Scientist: How do you grip a surface where nonpolar side chains and exposed backbone lie among charged groups that would rather stay in water? That is the problem for this helical minibinder against a hemerythrin-like domain-containing protein from Chloroflexota.

The target is: MKATEILMEEHRVIERVLTALERAATRLSNGQEVYLRFFTGTTVFIKNFADGCHHQKEEGILFPAMIENGLSKDAGPIAVMLAEHEEGRRLTQKMRQALERLQTTDASRSELVQNALSYVKLLRQHIYKEDNILFPMADKVIPVDQQQQILDAFMLVERDETGESVHEKYLGLAVRLEQECLR

The starting binder is: KKKKKKKKIKKIKKMIKQFEKFAKFMKKLIEEDGDEDDKELFLQVLEEIFEHLIEKIEKILKSLQ

Backbone model:
């Protein structure tokens, strides 16, 4: 399996959580009850899987390999993708802050909803651009003989301190988040 | 100071040239295999890259004042 195929499979899991988050945020904005545990679980998924594994592999391994093979760091799509990763981190940090404050003010509900929906919109477009532009470019510019080195490096990021698979753990969390959202 | 200014201008020129290479590459892809959805996506990405590039250039130019 190619490195970009691993990342695209992860996109499918992330998109499932984004749909659940969008539904929950919309319900909350309409005055419907949504368990705060759902939003807390979603921020854990985003921090540890979407950002801590998926984007870490992109920023630390894939994008450097693309730059080494001729793509511009500053004047091409990689610069835009990196900026969107930082904006995503900013939006999810605001979500976490709003969750801490929801125990004390209603204004934090609006902040949670706004940042959640902004994050969903950002990440859907981000994923679409990676799937259809960036990852095809990566497959074209990175020599085939570098593929195993990239895959080996991915494996190091994909294991936690106990040696357990990050994918298995956070796929399970994603399934639970979807189930909670449907209820 | 003059050498530092000249190095920054050279960096700007390099960034513009790299953007032009990418834009030509995407234009060629659109002309050969693109449909309307591909054209819209490529234009969106080019605009985003250009906006990001302008911001970086403005920051470099401010550092010369």
């Amino acid at each position: 399996m190619k490195a970009t195929e691993i990342l695209m499979e992860e996109h499918r899991v992330i998109e499932r959580v984004l749909t659940a988050l969008e539904r929950a945020a919309t319900r909350l904005s309409n005055g419907q009850e949504v368990y705060l545990r759902f939003f807390t679980g979603t921020t854990v998924f985003i921090k540890n899987f979407a950002d801590g594994c998926h984007h870490q592999k992109e920023e630390g391994i894939l994008f450097p390999a693309m730059i080494e093979n001729g793509l511009s760091k500053d004047a091409g799509p990689i610069a835009v993708m990196l900026a969107e990763h930082e904006e995503g981190r900013r939006l999810t940090q605001k979500m976490r802050q709003a969750l801490e404050r929801l125990q004390t003010t209603d204004a934090s509900r609006s902040e949670l909803v706004q940042n959640a929906l902004s994050y969903v919109k950002l990440l859907r477009q981000h994923i679409y651009k990676e799937d259809n532009i960036l990852f095809p470019m990566a497959d074209k510019v990175i020599p085939v003989d570098q593929q195993q080195q990239i895959l080996d490096a991915f494996m190091l990021v994909e294991r936690d301190e106990t040696g357990e698979s990050v994918h298995e753990k956070y796929l399970g969390l994603a399934v639970r988040l979807e189930q909670e959202c449907l209820r | 100071k003059k050498k530092k200014k000249k190095k920054k201008i050279k960096k700007i020129k390099k960034m513009i040239k790299q953007f032009e290479k990418f834009a030509k590459f995407m234009k060629k892809l659109i002309e050969e295999d693109g449909d309307e959805d591909d054209k819209e996506l490529f234009l969106q990405v080019l605009e985003e890259i250009f906006e990001h590039l302008i911001e970086k250039i403005e920051k470099i130019l401010k550092s010369l004042q």

Colleague: Every structure and outcome here is a prediction from a modeled interface, and none is measured. Each step edits the best binder so far, called the reference, and is judged against it.

Scientist: I'm deciding whether to order the variant with F19L, F25Y and F42Y. Does it bind better or worse?

Colleague: Worse; predicted binding drops, so the start remains the reference. Binder position 19 still grazes target A75, position 42 still meets target I133, and Y25 settles on target M137. Elsewhere, binder Q44 loses its hydrogen bond to target Q125. No single edit can be blamed.

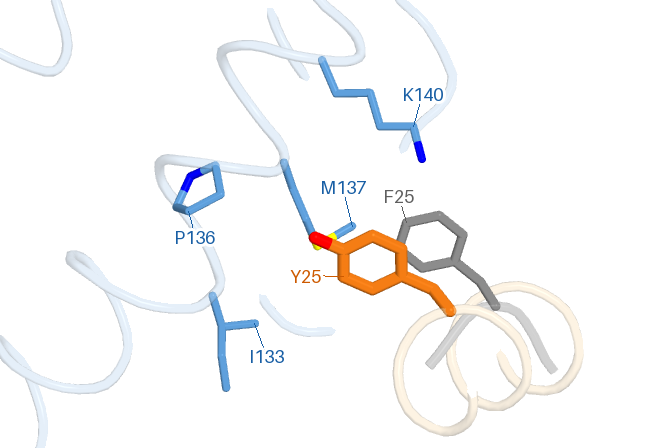
F25Y with target I133, P136, M137 and K140, showing the old side chain in gray, the new in orange and target residues in blue. Each close-up shows one of several predicted models, with close polar atoms joined by dashes; some don't hold up in repeat predictions, and the text doesn't count them.

Scientist: Does E48D help or hurt?

Colleague: It hurts predicted binding and is set aside. This second-helix residue keeps its salt bridge to target K129 and stays near the like-charged target E84. Being a carbon shorter, it rests against target V80 instead of K129, and losing that packing may be the cost.

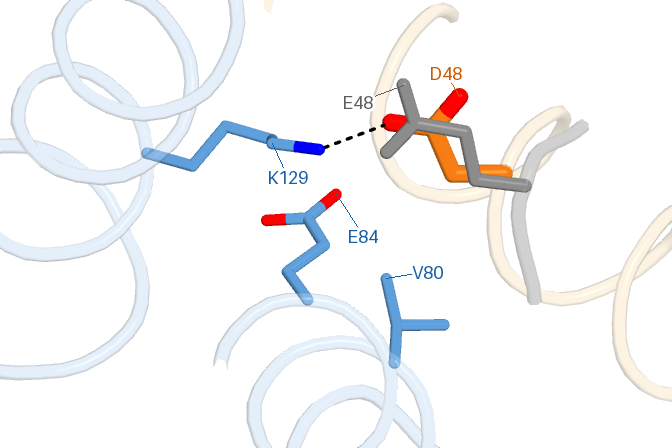
E48D with target V80, E84 and K129.

Scientist: Suppose I49V were present. Would this become a poorer binder?

Colleague: No, a better one by prediction, and it becomes the reference. Valine covers target G76, P77 and V80 just as isoleucine does, while binder M15 gains contact with target A75. Perhaps the smaller side chain sits more comfortably against the backbone that glycine leaves exposed.

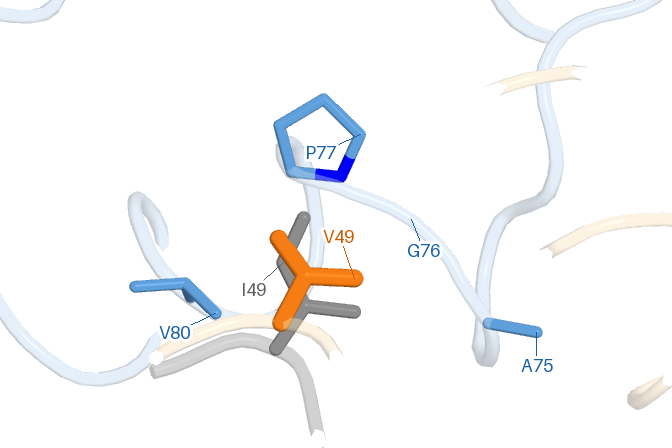
I49V with target A75, G76, P77 and V80.

Scientist: Evaluate the effect of L64M on affinity.

Colleague: No discernible effect is predicted, and the reference keeps leucine. Neither side chain makes lasting contact with the target from this far end of the second helix.

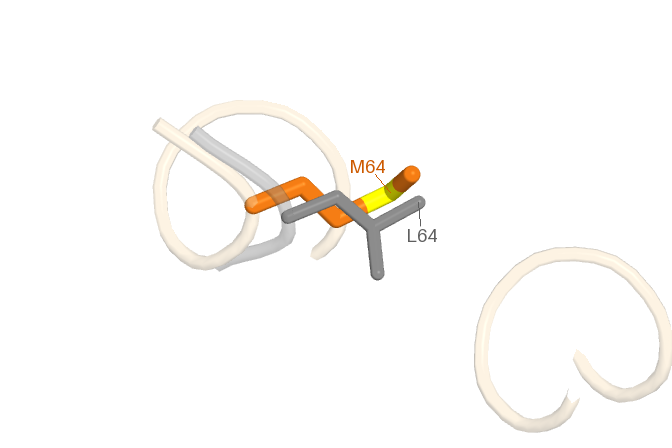
L64M, with no target residue near enough to draw.

Scientist: I'm thinking about Q18E with H52V. Worth it?

Colleague: Probably, yes. A gain in binding is predicted, and both edits enter the reference. On the first helix, glutamate forms a hydrogen bond to target S72, which glutamine only touches in the previous reference. On the second, valine takes over histidine's contacts with target A79 and V80. A carboxylate suits a hydroxyl and valine suits a nonpolar patch, so either edit could be responsible.

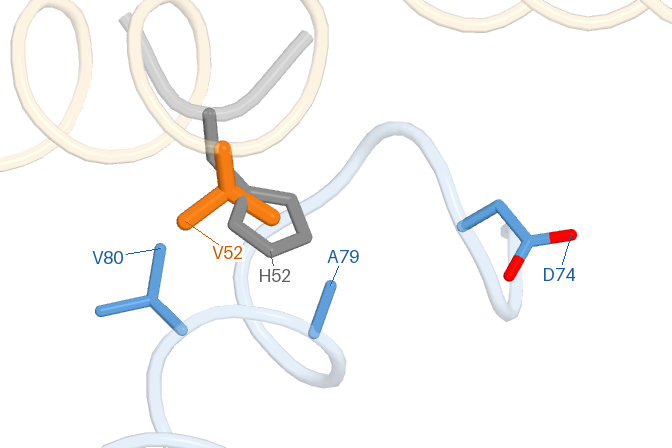
H52V with target D74, A79 and V80.

Scientist: Would a variant with F22W, F25Y and E48D bind better or worse than that reference?

Colleague: Neither; it's predicted to be about the same, and isn't kept. Tryptophan preserves the contacts with target P77 and M137, tyrosine loosens from M137, and aspartate keeps the salt bridge to target K129 without packing against it. E48D alone is unfavorable in the earlier step, so its companions or the changed reference may offset it.

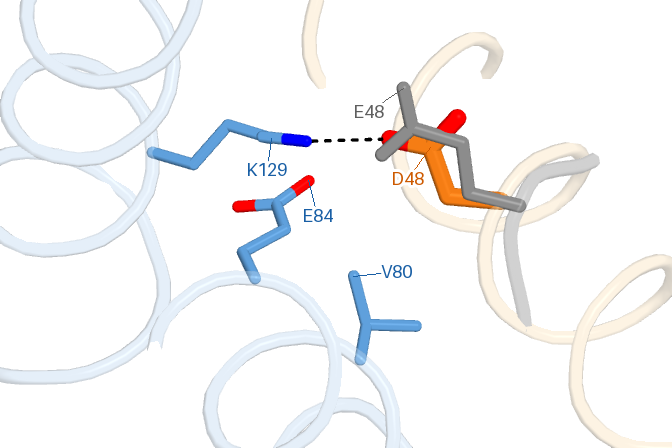
E48D with target V80, E84 and K129.

Scientist: Do D37W, V45I and V49Y together help or hurt?

Colleague: They hurt predicted binding badly, and the reference stands. There, binder D37 skims target Y128, V45 lies on target K129 and I133, and V49 covers target G76, P77 and V80. The variant can't be placed reliably, so its contacts are unknown. Crowding by tyrosine would fit the preference for valine over isoleucine at 49, but all three edits add bulk.

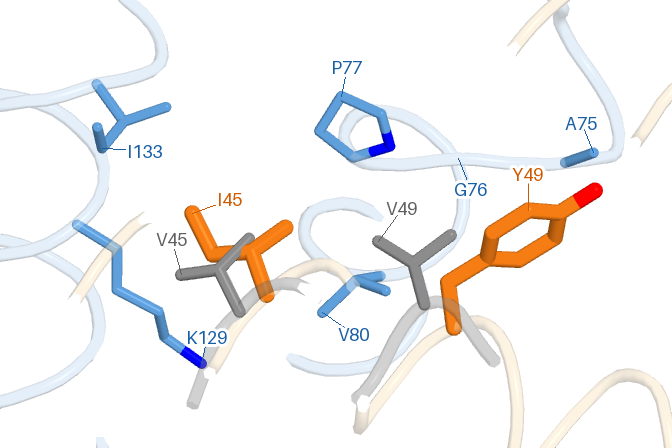
V49Y and V45I with target A75, G76, P77, V80, K129 and I133.

Scientist: Suppose E18V, F19W and L41R were present. Would the binder be poorer?

Colleague: Yes, far poorer in the prediction, so none is kept. With no trustworthy bound arrangement, I can only reason from the old contacts. Valine can't reproduce E18's hydrogen bond to target S72, tryptophan adds bulk near target A75, and arginine brings a charge where leucine nestles against target Y128, N132 and I133.

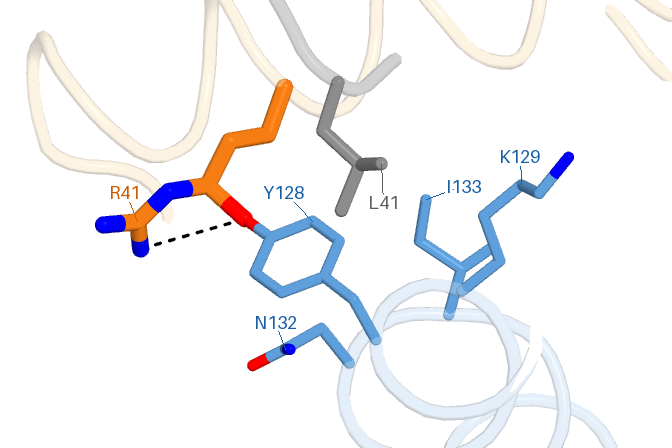
L41R with target Y128, K129, N132 and I133.

Scientist: What do L41I, Q44L and L53Y do to affinity?

Colleague: Computed affinity decreases sharply, leaving the reference unchanged. Binder position 41 shifts from target N132 and I133 toward Q125 and K129, L44 can't hydrogen-bond to target Q125, and Y53 presses on target A75 and G76. Binder V49 and V52 both lose target V80, which suggests the second helix is displaced.

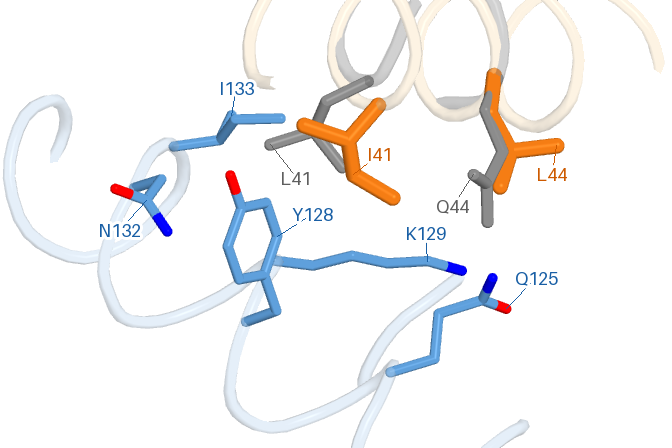
L41I and Q44L with target Q125, Y128, K129, N132 and I133.

Scientist: Is F22M with F25E worth trying?

Colleague: Probably not; binding is predicted to fall, so the reference keeps both phenylalanines. Each rests on target M137. Methionine at 22 lies on target G76 and P77, and glutamate at 25 finds no stable partner. Binder M26 reaches target M137 and binder E32 pairs with target K140, but apparently that doesn't make up for the rings.

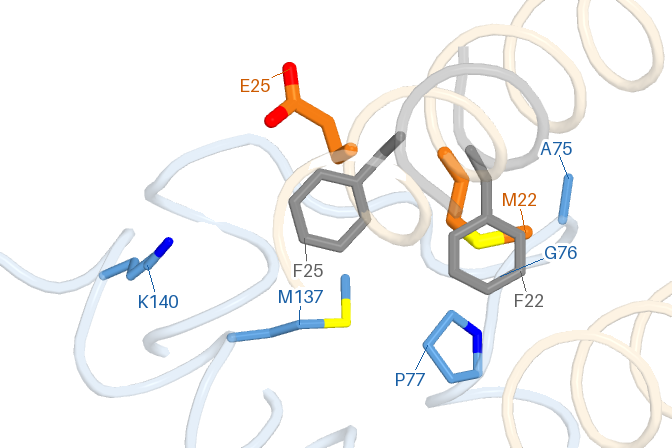
F22M and F25E with target A75, G76, P77, M137 and K140.

Scientist: If I order M26F, should I expect better or worse binding?

Colleague: Neither; expect about the same, so methionine stays. The ring makes fuller contact with target I133, while binder Q44 loses its hydrogen bond to target Q125. Those changes may cancel, or both may matter little.

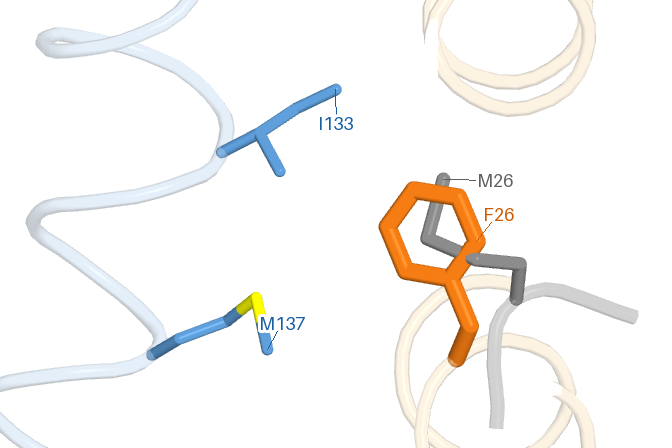
M26F with target I133 and M137.

Scientist: Does combining E18K, F22W and Q44Y help or hurt?

Colleague: It hurts greatly in the prediction, and the edits are dropped. Lysine and tyrosine still touch target S72 and Q125, respectively, but without the hydrogen bonds. Binder F42 also loses target I133, and binder V52 loses target V80. W22 retains target P77 and M137 and appears in an earlier neutral step, so the other edits look more suspect, though neither is isolated.

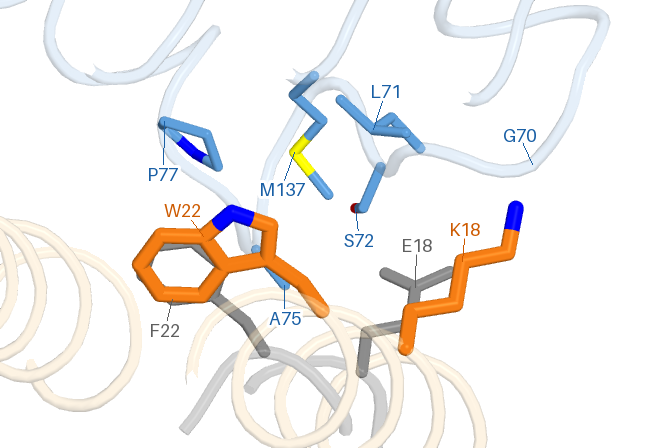
E18K and F22W with target G70, L71, S72, A75, P77 and M137.

Scientist: Suppose the binder carried F25E, V45M and E48D. Would it be poorer?

Colleague: No, it's predicted to be better, and all three join the reference. Methionine keeps valine's contacts with target K129 and I133 and stretches across to P77 and V80. Binder E25 leaves target M137, and D48 retains the salt bridge to target K129. Since those two edits also occur in losing steps, methionine's flexible reach is the likeliest explanation, but it isn't tested alone.

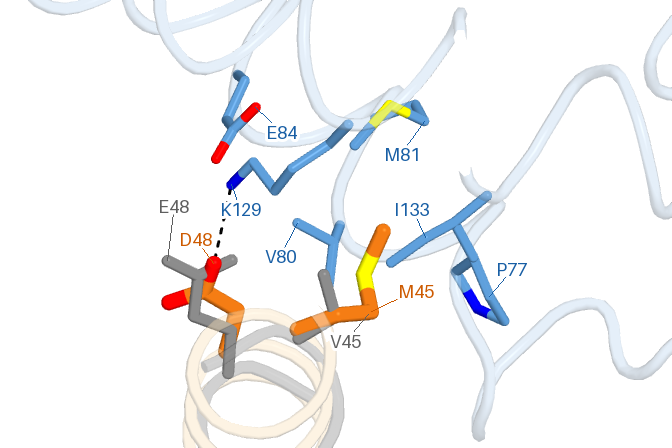
V45M and E48D with target P77, V80, M81, E84, K129 and I133.

Scientist: Evaluate M15D, Q44K and L53H together.

Colleague: Predicted affinity decreases steeply, and the reference holds. Binder M15 leans on target D74, whereas aspartate loses that contact, possibly through charge repulsion. Position 44 has no settled partner before or after. H53 gains a hydrogen bond to the backbone of target G76, but binder E18 comes away from target S72, so the new bond may accompany a poorer fit along that loop.

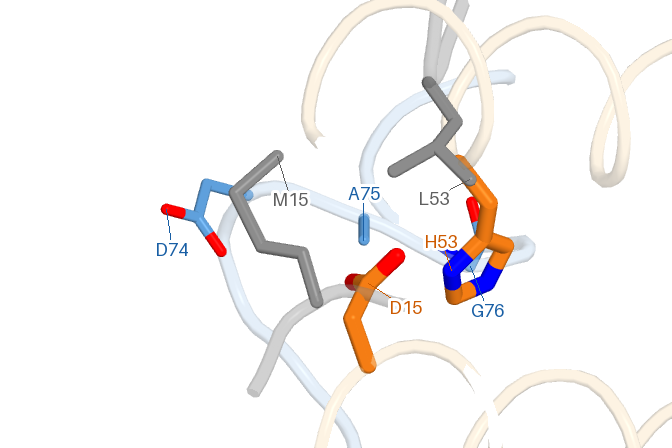
L53H and M15D with target D74, A75 and G76.

Scientist: I'm thinking about D38L, F42K and L43Q. Worth it?

Colleague: Probably, yes. Stronger binding is predicted, making this the reference. Aspartate at 38 only brushes target Y128, while leucine lies against Y128 and N132. Lysine at 42 still contacts target I133, presumably through its hydrocarbon stem, and position 43 stays out of the interface. Replacing a charge with a nonpolar group beside an aromatic ring plausibly helps, though the edits aren't separated.

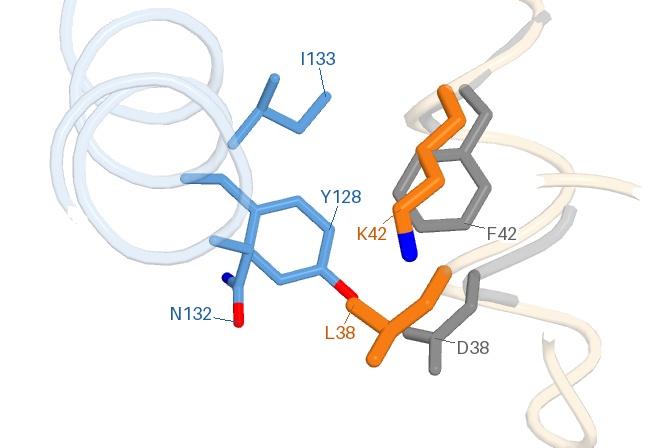
D38L and F42K with target Y128, N132 and I133.

Scientist: Which design comes out best overall?

Colleague: That one, with a confidently modeled interface and far better predicted binding than the start. It carries Q18E, F25E, D38L, F42K, L43Q, V45M, E48D, I49V and H52V.

Its sequence is: KKKKKKKKIKKIKKMIKEFEKFAKEMKKLIEEDGDEDLKELKQQMLEDVFEVLIEKIEKILKSLQ

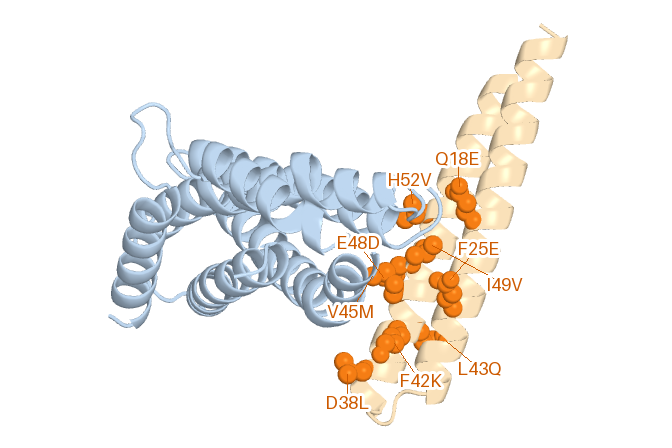
The whole final complex, with the target in pale blue, the binder in pale orange and side chains that differ from the start as orange spheres.

Scientist: So what does this target want from a binder?

Colleague: The predictions favor a nonpolar stripe along the binder's second helix, sized to the surface beneath. Leucines at 38 and 41 cover the area around target Y128 and I133, methionine at 45 spans from there to target P77 and V80, and small valines at 49 and 52 meet the stretch from target A75 to V80. On the first helix, an aromatic ring at 22 covers target P77. Only valine at 49 is supported by a gain from a lone edit.

Around that stripe, the favored design pairs binder E18 with target S72, an acid at 48 with target K129, and binder M15 and K56 with target D74. Although it carries aspartate at 48, the only direct comparison favors glutamate.

The predictions discourage combinations that put rings at binder 49 or 53, an acid at 15, arginine or isoleucine at 41, or valine or lysine at 18. Those warnings come from grouped edits, so each is tentative on its own.